The starting design is a 122-residue nanobody (VHH) directed at NapD, the periplasmic nitrate reductase chaperone, from Bacteroidota.

Target sequence: MPIKSYLAHPHSGKKEELIQSLSTIEQCEIMPAQNKDVLILITETEDNAEEAILKEKLEAIESLKLLAMVSGFNTPQNN

Starting nanobody: EVQLVESGGGLVQPGGSLTLSCAASGFTDSPIAMAWYRQAPGKKRELVAGIHINGKTYYMDSVKGRFTISRDNAKNSVYLQMNSLRAEDTAVYYCAADGMTPDNGDGVELYWGQGTLVTVSS

Folding the sequences together gives this model.
């Protein structure tokens, strides 16, 4: 089961809208970043194909400016 | 400034146990992800185990059931309990952490410790 962590950057003033959008997605867990206008996003999916579909769904969210993958669990050739 | 300080490496016999510790400082919050990598001589560095800020874990296949990763968010520390050690576990083990710092603004960066040597030998 792929598990990834991301830093999810909302568009300016859209943090609450982004939280609401992400909260509707079963595979997503949101945690607050205590001192920044960003969210910690953790995803868990059944396989790599489901993960790719989820990532496309996330990147289509209008309140989301940027989804930056945390590289600590990647192979030496990180994206 | 970010510092990751590993400890707990040493010489151990096959079947033995060690606990590795890594204390992180310089992050503005708890690191988003923490991990242990290892590198044996002549080999590429490989991910051994990782732990997300929510406690979910990853293990490479060869260590499942023998190694346990855990974290203490209050101390910004990650631990690797290594049991049933084998000669192939001999390597330099590196702590790694992804997180936010005052200097990287809204970004996240991967930071590395200096490494701690684990030798499993008769």

All structures and binding outcomes here are computed, not measured. Numbering is sequential along each chain rather than by an antibody scheme, and residues are the nanobody's unless assigned to the target, NapD.

The nanobody lies across several target strands and neighbouring loops. In CDR1, Ile32 rests against NapD Leu7, Ile40 and Val70. In CDR2, His52 and Asn54 hydrogen-bond to target Ser5 and Glu29, respectively, and Lys56 forms a salt bridge with target Glu44. Ala33, Ala35 and framework Leu47 meet target Phe73, while CDR3 reaches from target His9 and Lys36 to the loop around target Ser71. This design is the first baseline, and each candidate is made from, and compared with, the best design so far.

The first candidate has glutamate in place of Met100, which touches NapD Leu7 and Lys36, and valine in place of Asp106, whose backbone hydrogen-bonds to NapD His9. It is predicted to bind far worse. No reliable pose emerges. A charge beside the target leucine may be costly, but the two mutations cannot be separated.

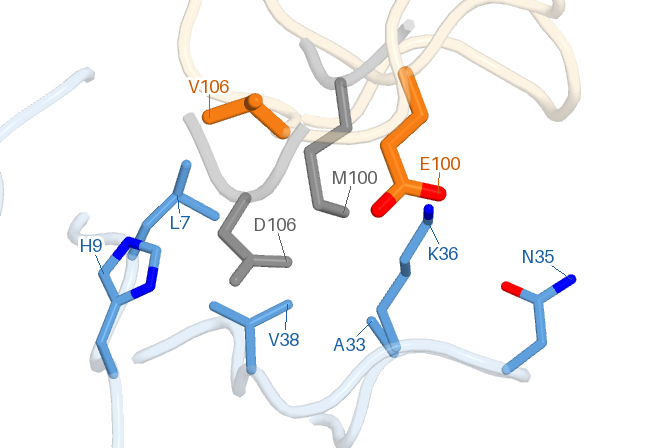
Glutamate 100 and valine 106 near NapD Leu7, His9 and Lys36, with old side chains gray, new ones orange and target residues blue. Here and below, any dashes link polar atoms that lie close in one sampled model; only those that persist from model to model count as bonds in the text.

Next comes glutamate in place of Asp98, which contacts target Val70 and hydrogen-bonds to target Ser71 and the Gly72 backbone. Predicted affinity is higher, and Glu98 enters the baseline. It bonds to both the side chain and backbone of target Ser71, suggesting that the extra methylene gives the carboxylate a better reach into this loop.

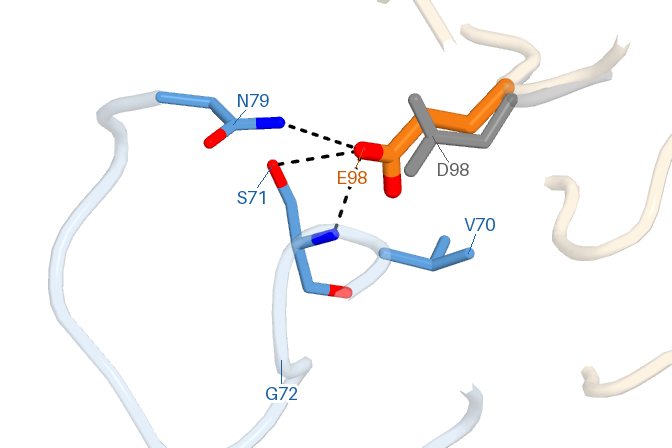
Glutamate in place of Asp98, beside NapD Val70, Ser71 and Gly72.

Leucine in place of Met100 and glycine in place of Asp106 alter the residues that touch target Leu7, Lys36 and His9. Predicted binding is about the same, and the baseline stays. Leu100 keeps methionine's partners, Gly106 only grazes the target, and Gly105 loses its backbone bond to target Lys36. Another hydrophobic side chain seems acceptable at position 100, although opposing effects could cancel.

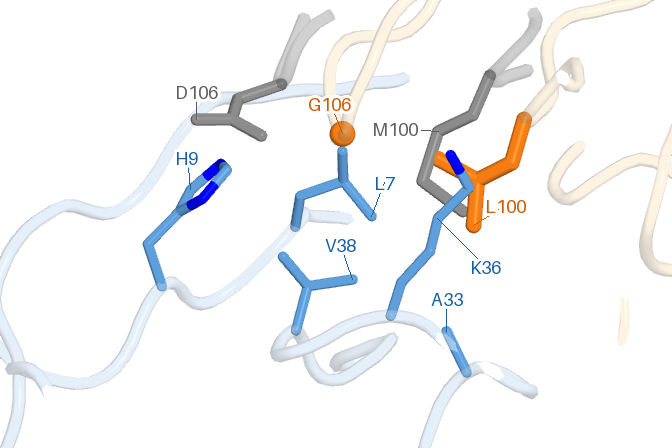
Leucine 100 and glycine 106 near NapD Leu7, His9 and Lys36.

Phenylalanine in place of His52 accompanies aspartate in place of Glu98. The histidine touches target Ile3, Lys4 and Phe73 and bonds to Ser5, while the glutamate bonds to target Ser71. The modelled interaction gets weaker. Phe52 keeps the packing, but the bonds to target Ser5, Ser71 and His9 disappear. Since aspartate already trails glutamate at position 98, the phenylalanine's share is uncertain.

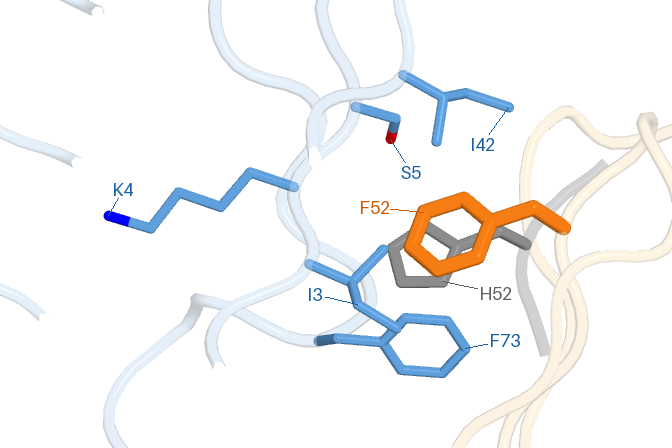
Phenylalanine in place of His52, among NapD Ile3, Lys4, Ser5 and Phe73.

Another candidate has glutamine in place of Thr28, which brushes target Lys36, and isoleucine in place of Ala33, which touches target Phe73. It comes out ahead in the prediction, and both mutations are kept. Gln28 bonds to the target Gln34 backbone, Ile33 contacts target Ser5, Val70, Gly72 and Phe73, and Tyr37 gains a bond to the target Asn74 backbone. Either larger side chain may help by spanning a gap.

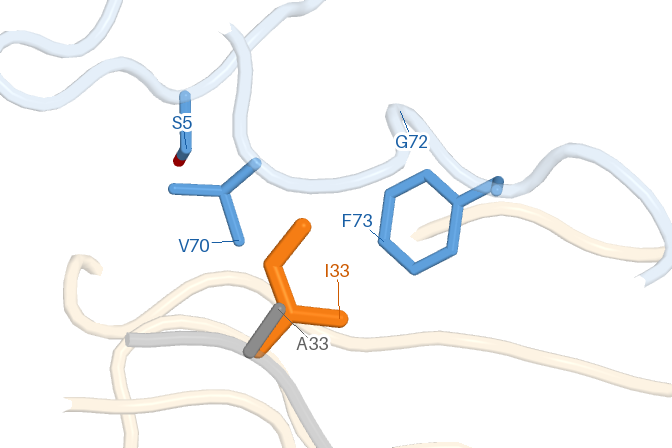
Isoleucine in place of Ala33, with NapD Ser5, Val70, Gly72 and Phe73.

Tyrosine in place of Gly50, which lies just within reach of target Phe73, is paired with serine in place of His52, the partner of target Ser5. The pair is predicted to weaken binding greatly, and the complex cannot be modelled with confidence. Tyrosine may crowd the target ring, or serine may be too small to supply histidine's packing.

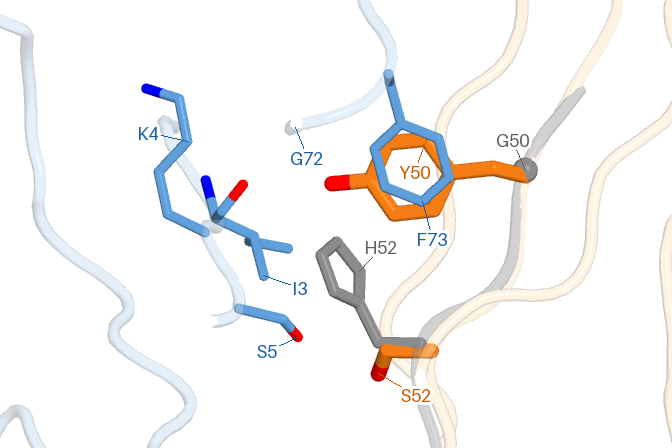
Tyrosine 50 and serine 52 laid onto the baseline pose, near NapD Ser5 and Phe73.

Phenylalanine in place of Tyr58, which has no stable target contact, comes with threonine in place of Val108, which touches target Leu7 and Val70. This candidate is predicted to bind better and becomes the baseline. Phe58 meets target Thr75, and Thr108 retains only target Leu7. Around target Phe73, Tyr37 and Leu110 take over from Leu47 and His52, while Tyr37 loses its bond to target Asn74. The repacking may explain the gain, but neither mutation can be credited alone.

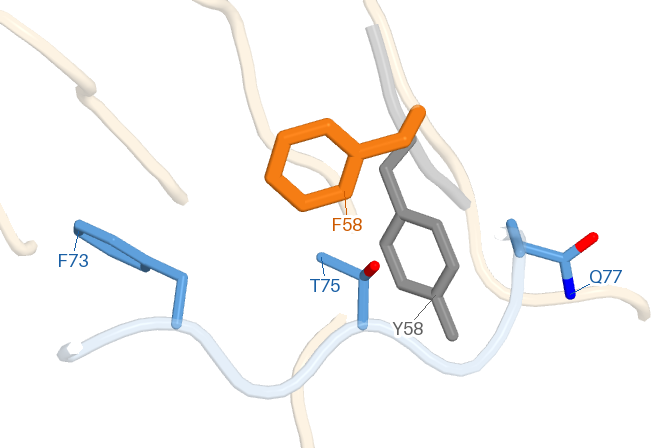
Phenylalanine in place of Tyr58, near NapD Phe73, Thr75 and Gln77.

Proline in place of Asp29 and asparagine in place of Lys56 change the partners of the target Gln34 backbone and target Glu44, respectively. Predicted affinity is lower. Asn56 still touches target Ile3 but forms no salt bridge, and neither Pro29 nor Gln28 bonds to target Gln34. Lost charge pairing and a disturbed CDR1 are both plausible causes.

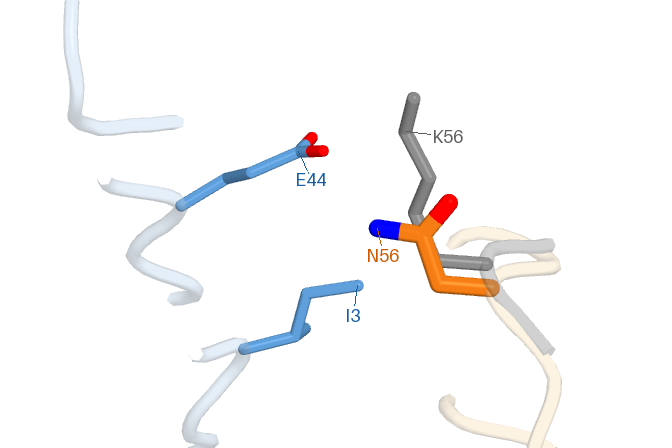
Asparagine in place of Lys56, beside NapD Ile3 and Glu44.

The next candidate carries asparagine in place of Thr101, whose backbone bonds to target Lys36, and isoleucine in place of Asp106, now against target His9 and Val38. It falls far behind in the prediction. Asn101 makes no lasting contact, Ile106 only skims the surface, and Gln28 and Gly105 lose their bonds to target Gln34 and Lys36. A change in CDR3 shape may loosen the hold on this target loop.

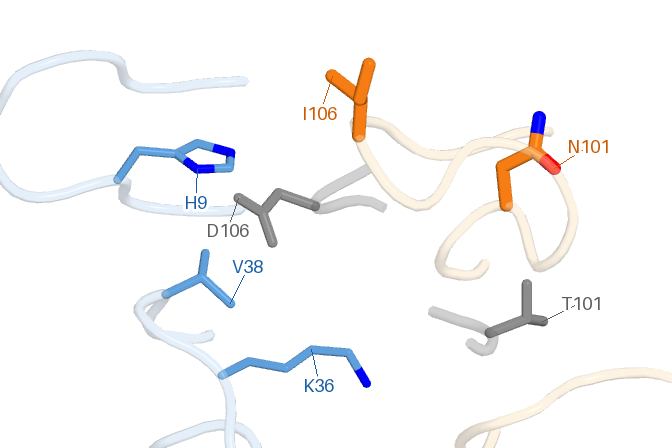
Asparagine 101 and isoleucine 106 near NapD His9, Lys36 and Val38.

Tryptophan in place of Phe58, which touches target Thr75, is combined with threonine in place of Ala97, which grazes target Phe73. The modelled interaction gets much weaker, with no dependable pose. Both mutations add bulk near the same target loop, so crowding is possible, though there are no contacts to confirm it.

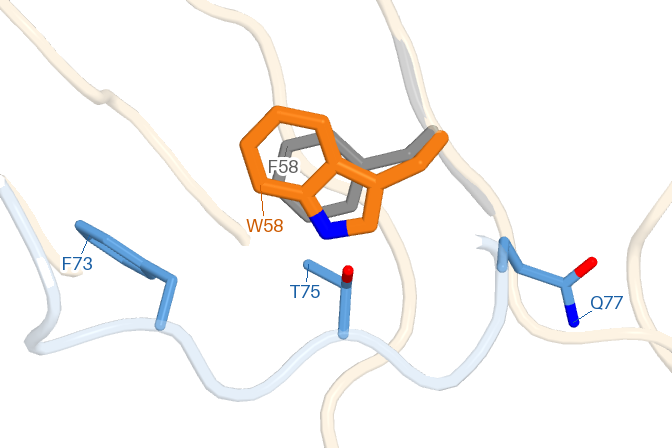
Tryptophan in place of Phe58, laid onto the baseline pose near NapD Phe73, Thr75 and Gln77.

Leucine goes in place of both His52, which touches target Ile3 and Lys4 and bonds to Ser5, and Ala96, which touches target Phe73. Predicted affinity is far lower. Leu52 contacts target Ile42 instead, Leu96 has no consistent partner, and Leu110 leaves target Phe73. Leucine cannot supply histidine's hydrogen bond, and extra bulk at position 96 may also upset the packing.

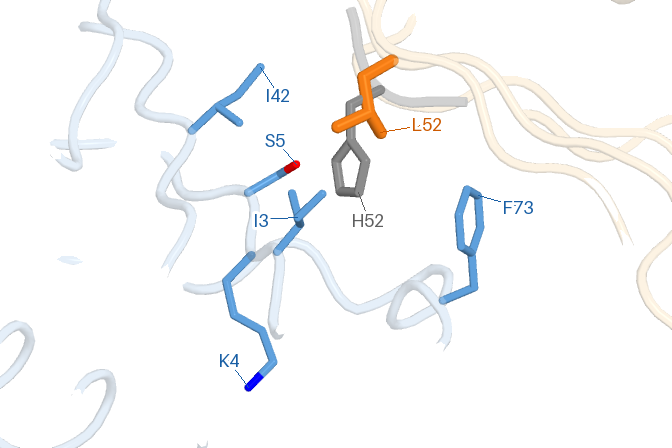
Leucine in place of His52, with NapD Ile3, Ser5, Ile42 and Phe73.

Valine in place of Phe58, the neighbour of target Thr75, is tested alone. Predicted binding is essentially unchanged, so the baseline keeps phenylalanine. Val58 touches target Phe73, as Leu47 and His52 do again, while Tyr37 gives up that contact. An aromatic ring appears dispensable at position 58.

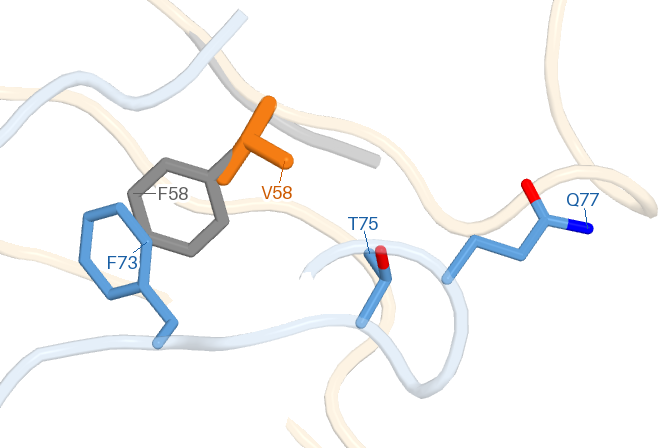
Valine in place of Phe58, near NapD Phe73, Thr75 and Gln77.

Proline in place of Met100 changes a residue now resting on target Leu7, Ala33 and Ile40. It is predicted to weaken binding sharply. Pro100 touches target Leu7 and Lys36 but no longer Ala33 or Ile40, and Gln28 loses its target contacts. Proline probably lacks the reach to cover this hydrophobic patch, and its ring may also distort CDR3.

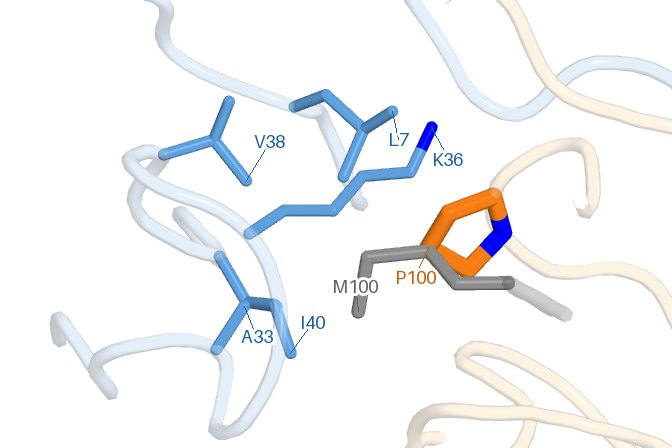
Proline in place of Met100, among NapD Leu7, Ala33, Lys36 and Ile40.

Isoleucine in place of Ala35, which lies against target Phe73, accompanies tryptophan in place of Thr101, whose backbone bonds to target Lys36. The candidate is predicted to bind worse. Both new residues make only glancing contact, Ile33 and Leu110 leave target Phe73, and Asp29 loses its bond to target Gln34. Either larger side chain may push the surfaces out of register.

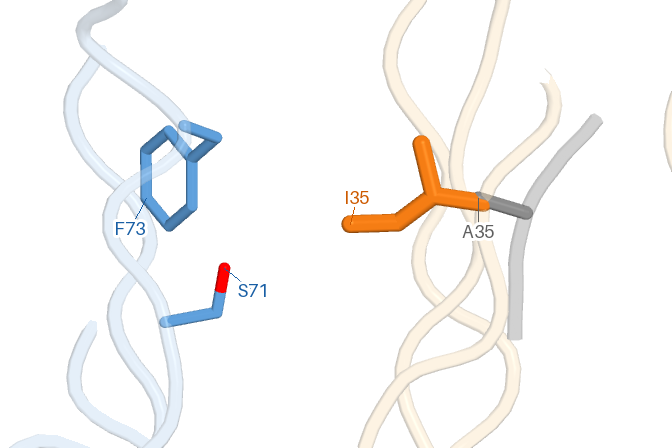
Isoleucine in place of Ala35, near NapD Ser71 and Phe73.

Arginine in place of Tyr59 alters a residue with no persistent target contact. The candidate comes out about level in the prediction and is not carried forward. Arginine finds no steady partner either, which suggests that this position contributes little to the interface.

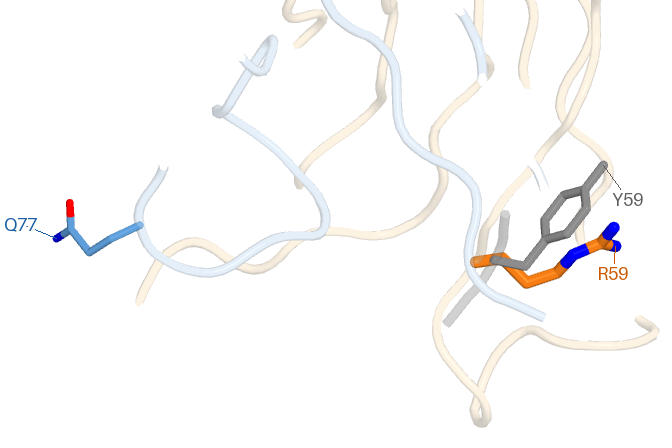
Arginine in place of Tyr59, shown with NapD Gln77.

Histidine in place of Phe58, which touches target Thr75, comes with proline in place of Gly105, whose backbone bonds to target Lys36. The pair is predicted to strengthen binding and joins the baseline. The pose shifts: His58 has no steady contact, the Pro105 backbone bonds to target Asn35, Gln28 bonds through its own backbone to target Gln34, and Asp29 gains contact with target Ala33. Proline may stiffen CDR3 in a useful shape, but its effect is not isolated.

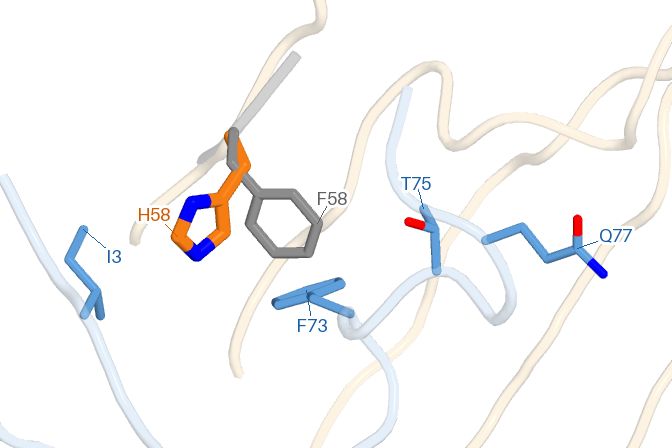
Histidine in place of Phe58, with NapD Ile3, Phe73, Thr75 and Gln77.

Serine in place of Asp29 changes a residue that touches target Ala33 and Gln34 and bonds to the latter's backbone. The modelled interaction gets weaker. Ser29 scarcely reaches target Gln34, Gln28 loses its bond there, and Met100 leaves target Ile40. The longer aspartate probably secures this edge of the interface for its neighbours too.

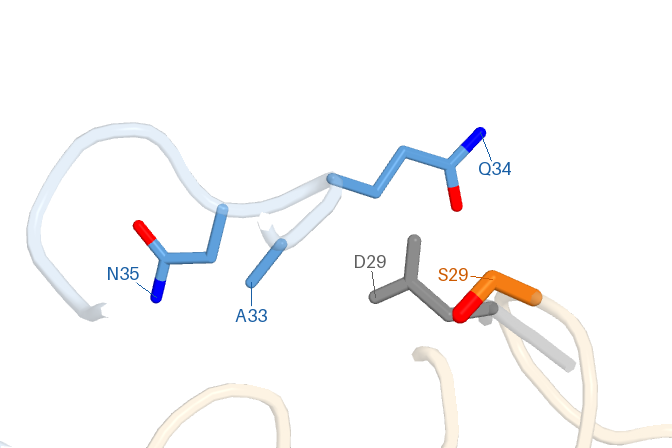
Serine in place of Asp29, beside NapD Ala33, Gln34 and Asn35.

Tyrosine goes in place of both Glu98, which now bonds to the backbone of target Ser71 and Gly72, and Thr108, which touches target Leu7. This candidate is predicted to bind far worse and yields no trustworthy pose. Losing the carboxylate or fitting two large rings into the interface could be responsible.

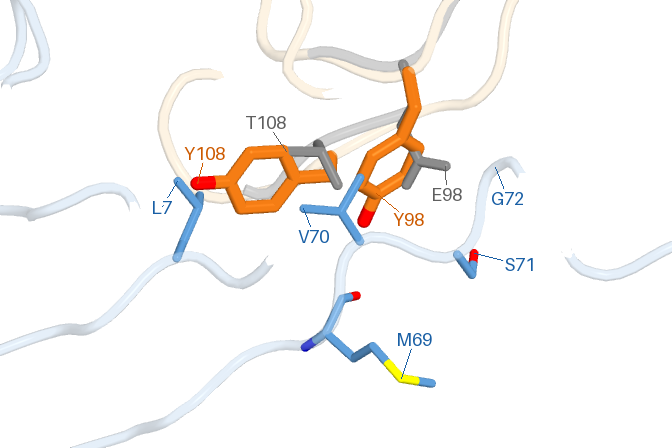
Tyrosines 98 and 108 laid onto the baseline pose, near NapD Leu7, Val70, Ser71 and Gly72.

Glutamine in place of Ile32, which covers target Leu7, Ile40 and Val70, is paired with tyrosine in place of Thr108, also against target Leu7. Predicted affinity is much lower, and the pose is again uncertain. A polar amide would suit this hydrophobic patch poorly. Tyr108, shared with the preceding candidate, is also suspect but is never tested alone.

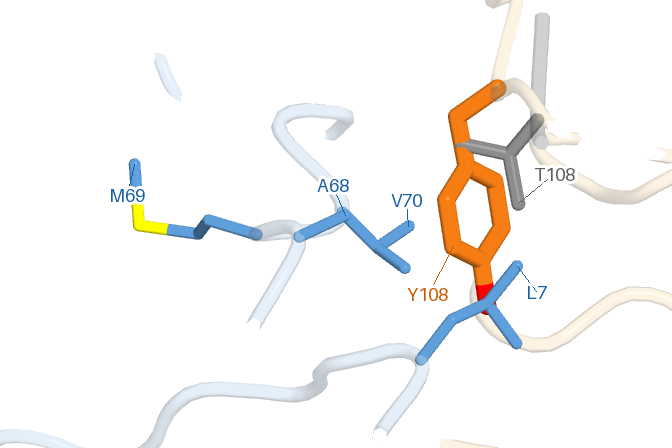
Tyrosine in place of Thr108, laid onto the baseline pose near NapD Leu7, Ala68, Met69 and Val70.

The best design overall carries Gln28, Ile33, His58, Glu98, Pro105 and Thr108. It is predicted to bind far better than the starting nanobody, and its interface is modelled with confidence.

Final nanobody: EVQLVESGGGLVQPGGSLTLSCAASGFQDSPIIMAWYRQAPGKKRELVAGIHINGKTHYMDSVKGRFTISRDNAKNSVYLQMNSLRAEDTAVYYCAAEGMTPDNPDGTELYWGQGTLVTVSS

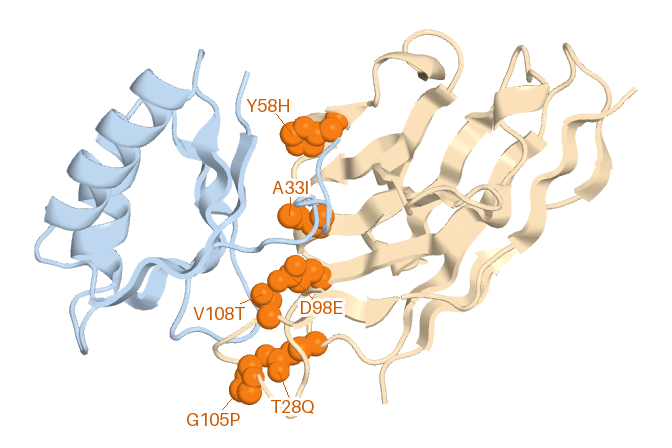
The final complex, with NapD pale blue, the nanobody pale orange and side chains that differ from the start as orange spheres.

Against NapD, the predictions favor a hydrophobic centre bordered by polar contacts of the right length. Ile32 and Met100 cover target Leu7 and Ile40, with Ile53 alongside on target Met31 and Ile40, and leucine appears tolerable at position 100. Target Phe73 is met by Ile33, a small Ala35 and Leu47. Among the polar positions, single mutations support glutamate over aspartate at 98, facing target Ser71 and Gly72, and aspartate over serine at 29, facing target Gln34. The favored design also keeps His52, Asn54 and Lys56 against target Ser5, Glu29 and Glu44, and engages target Gln34 and Asn35 through Gln28, Pro105 and Asp106. Positions 58 and 59 allow some variety.

The clearest change to avoid is proline at 100. On the less certain evidence of paired mutations, the predictions also disfavor charged or polar residues at 100 and 32, replacement of His52 or Lys56, valine or isoleucine at 106, tryptophan at 58, tyrosine at 108, and added bulk at 35, 50, 96 or 97, where small side chains appear to leave room for target Phe73.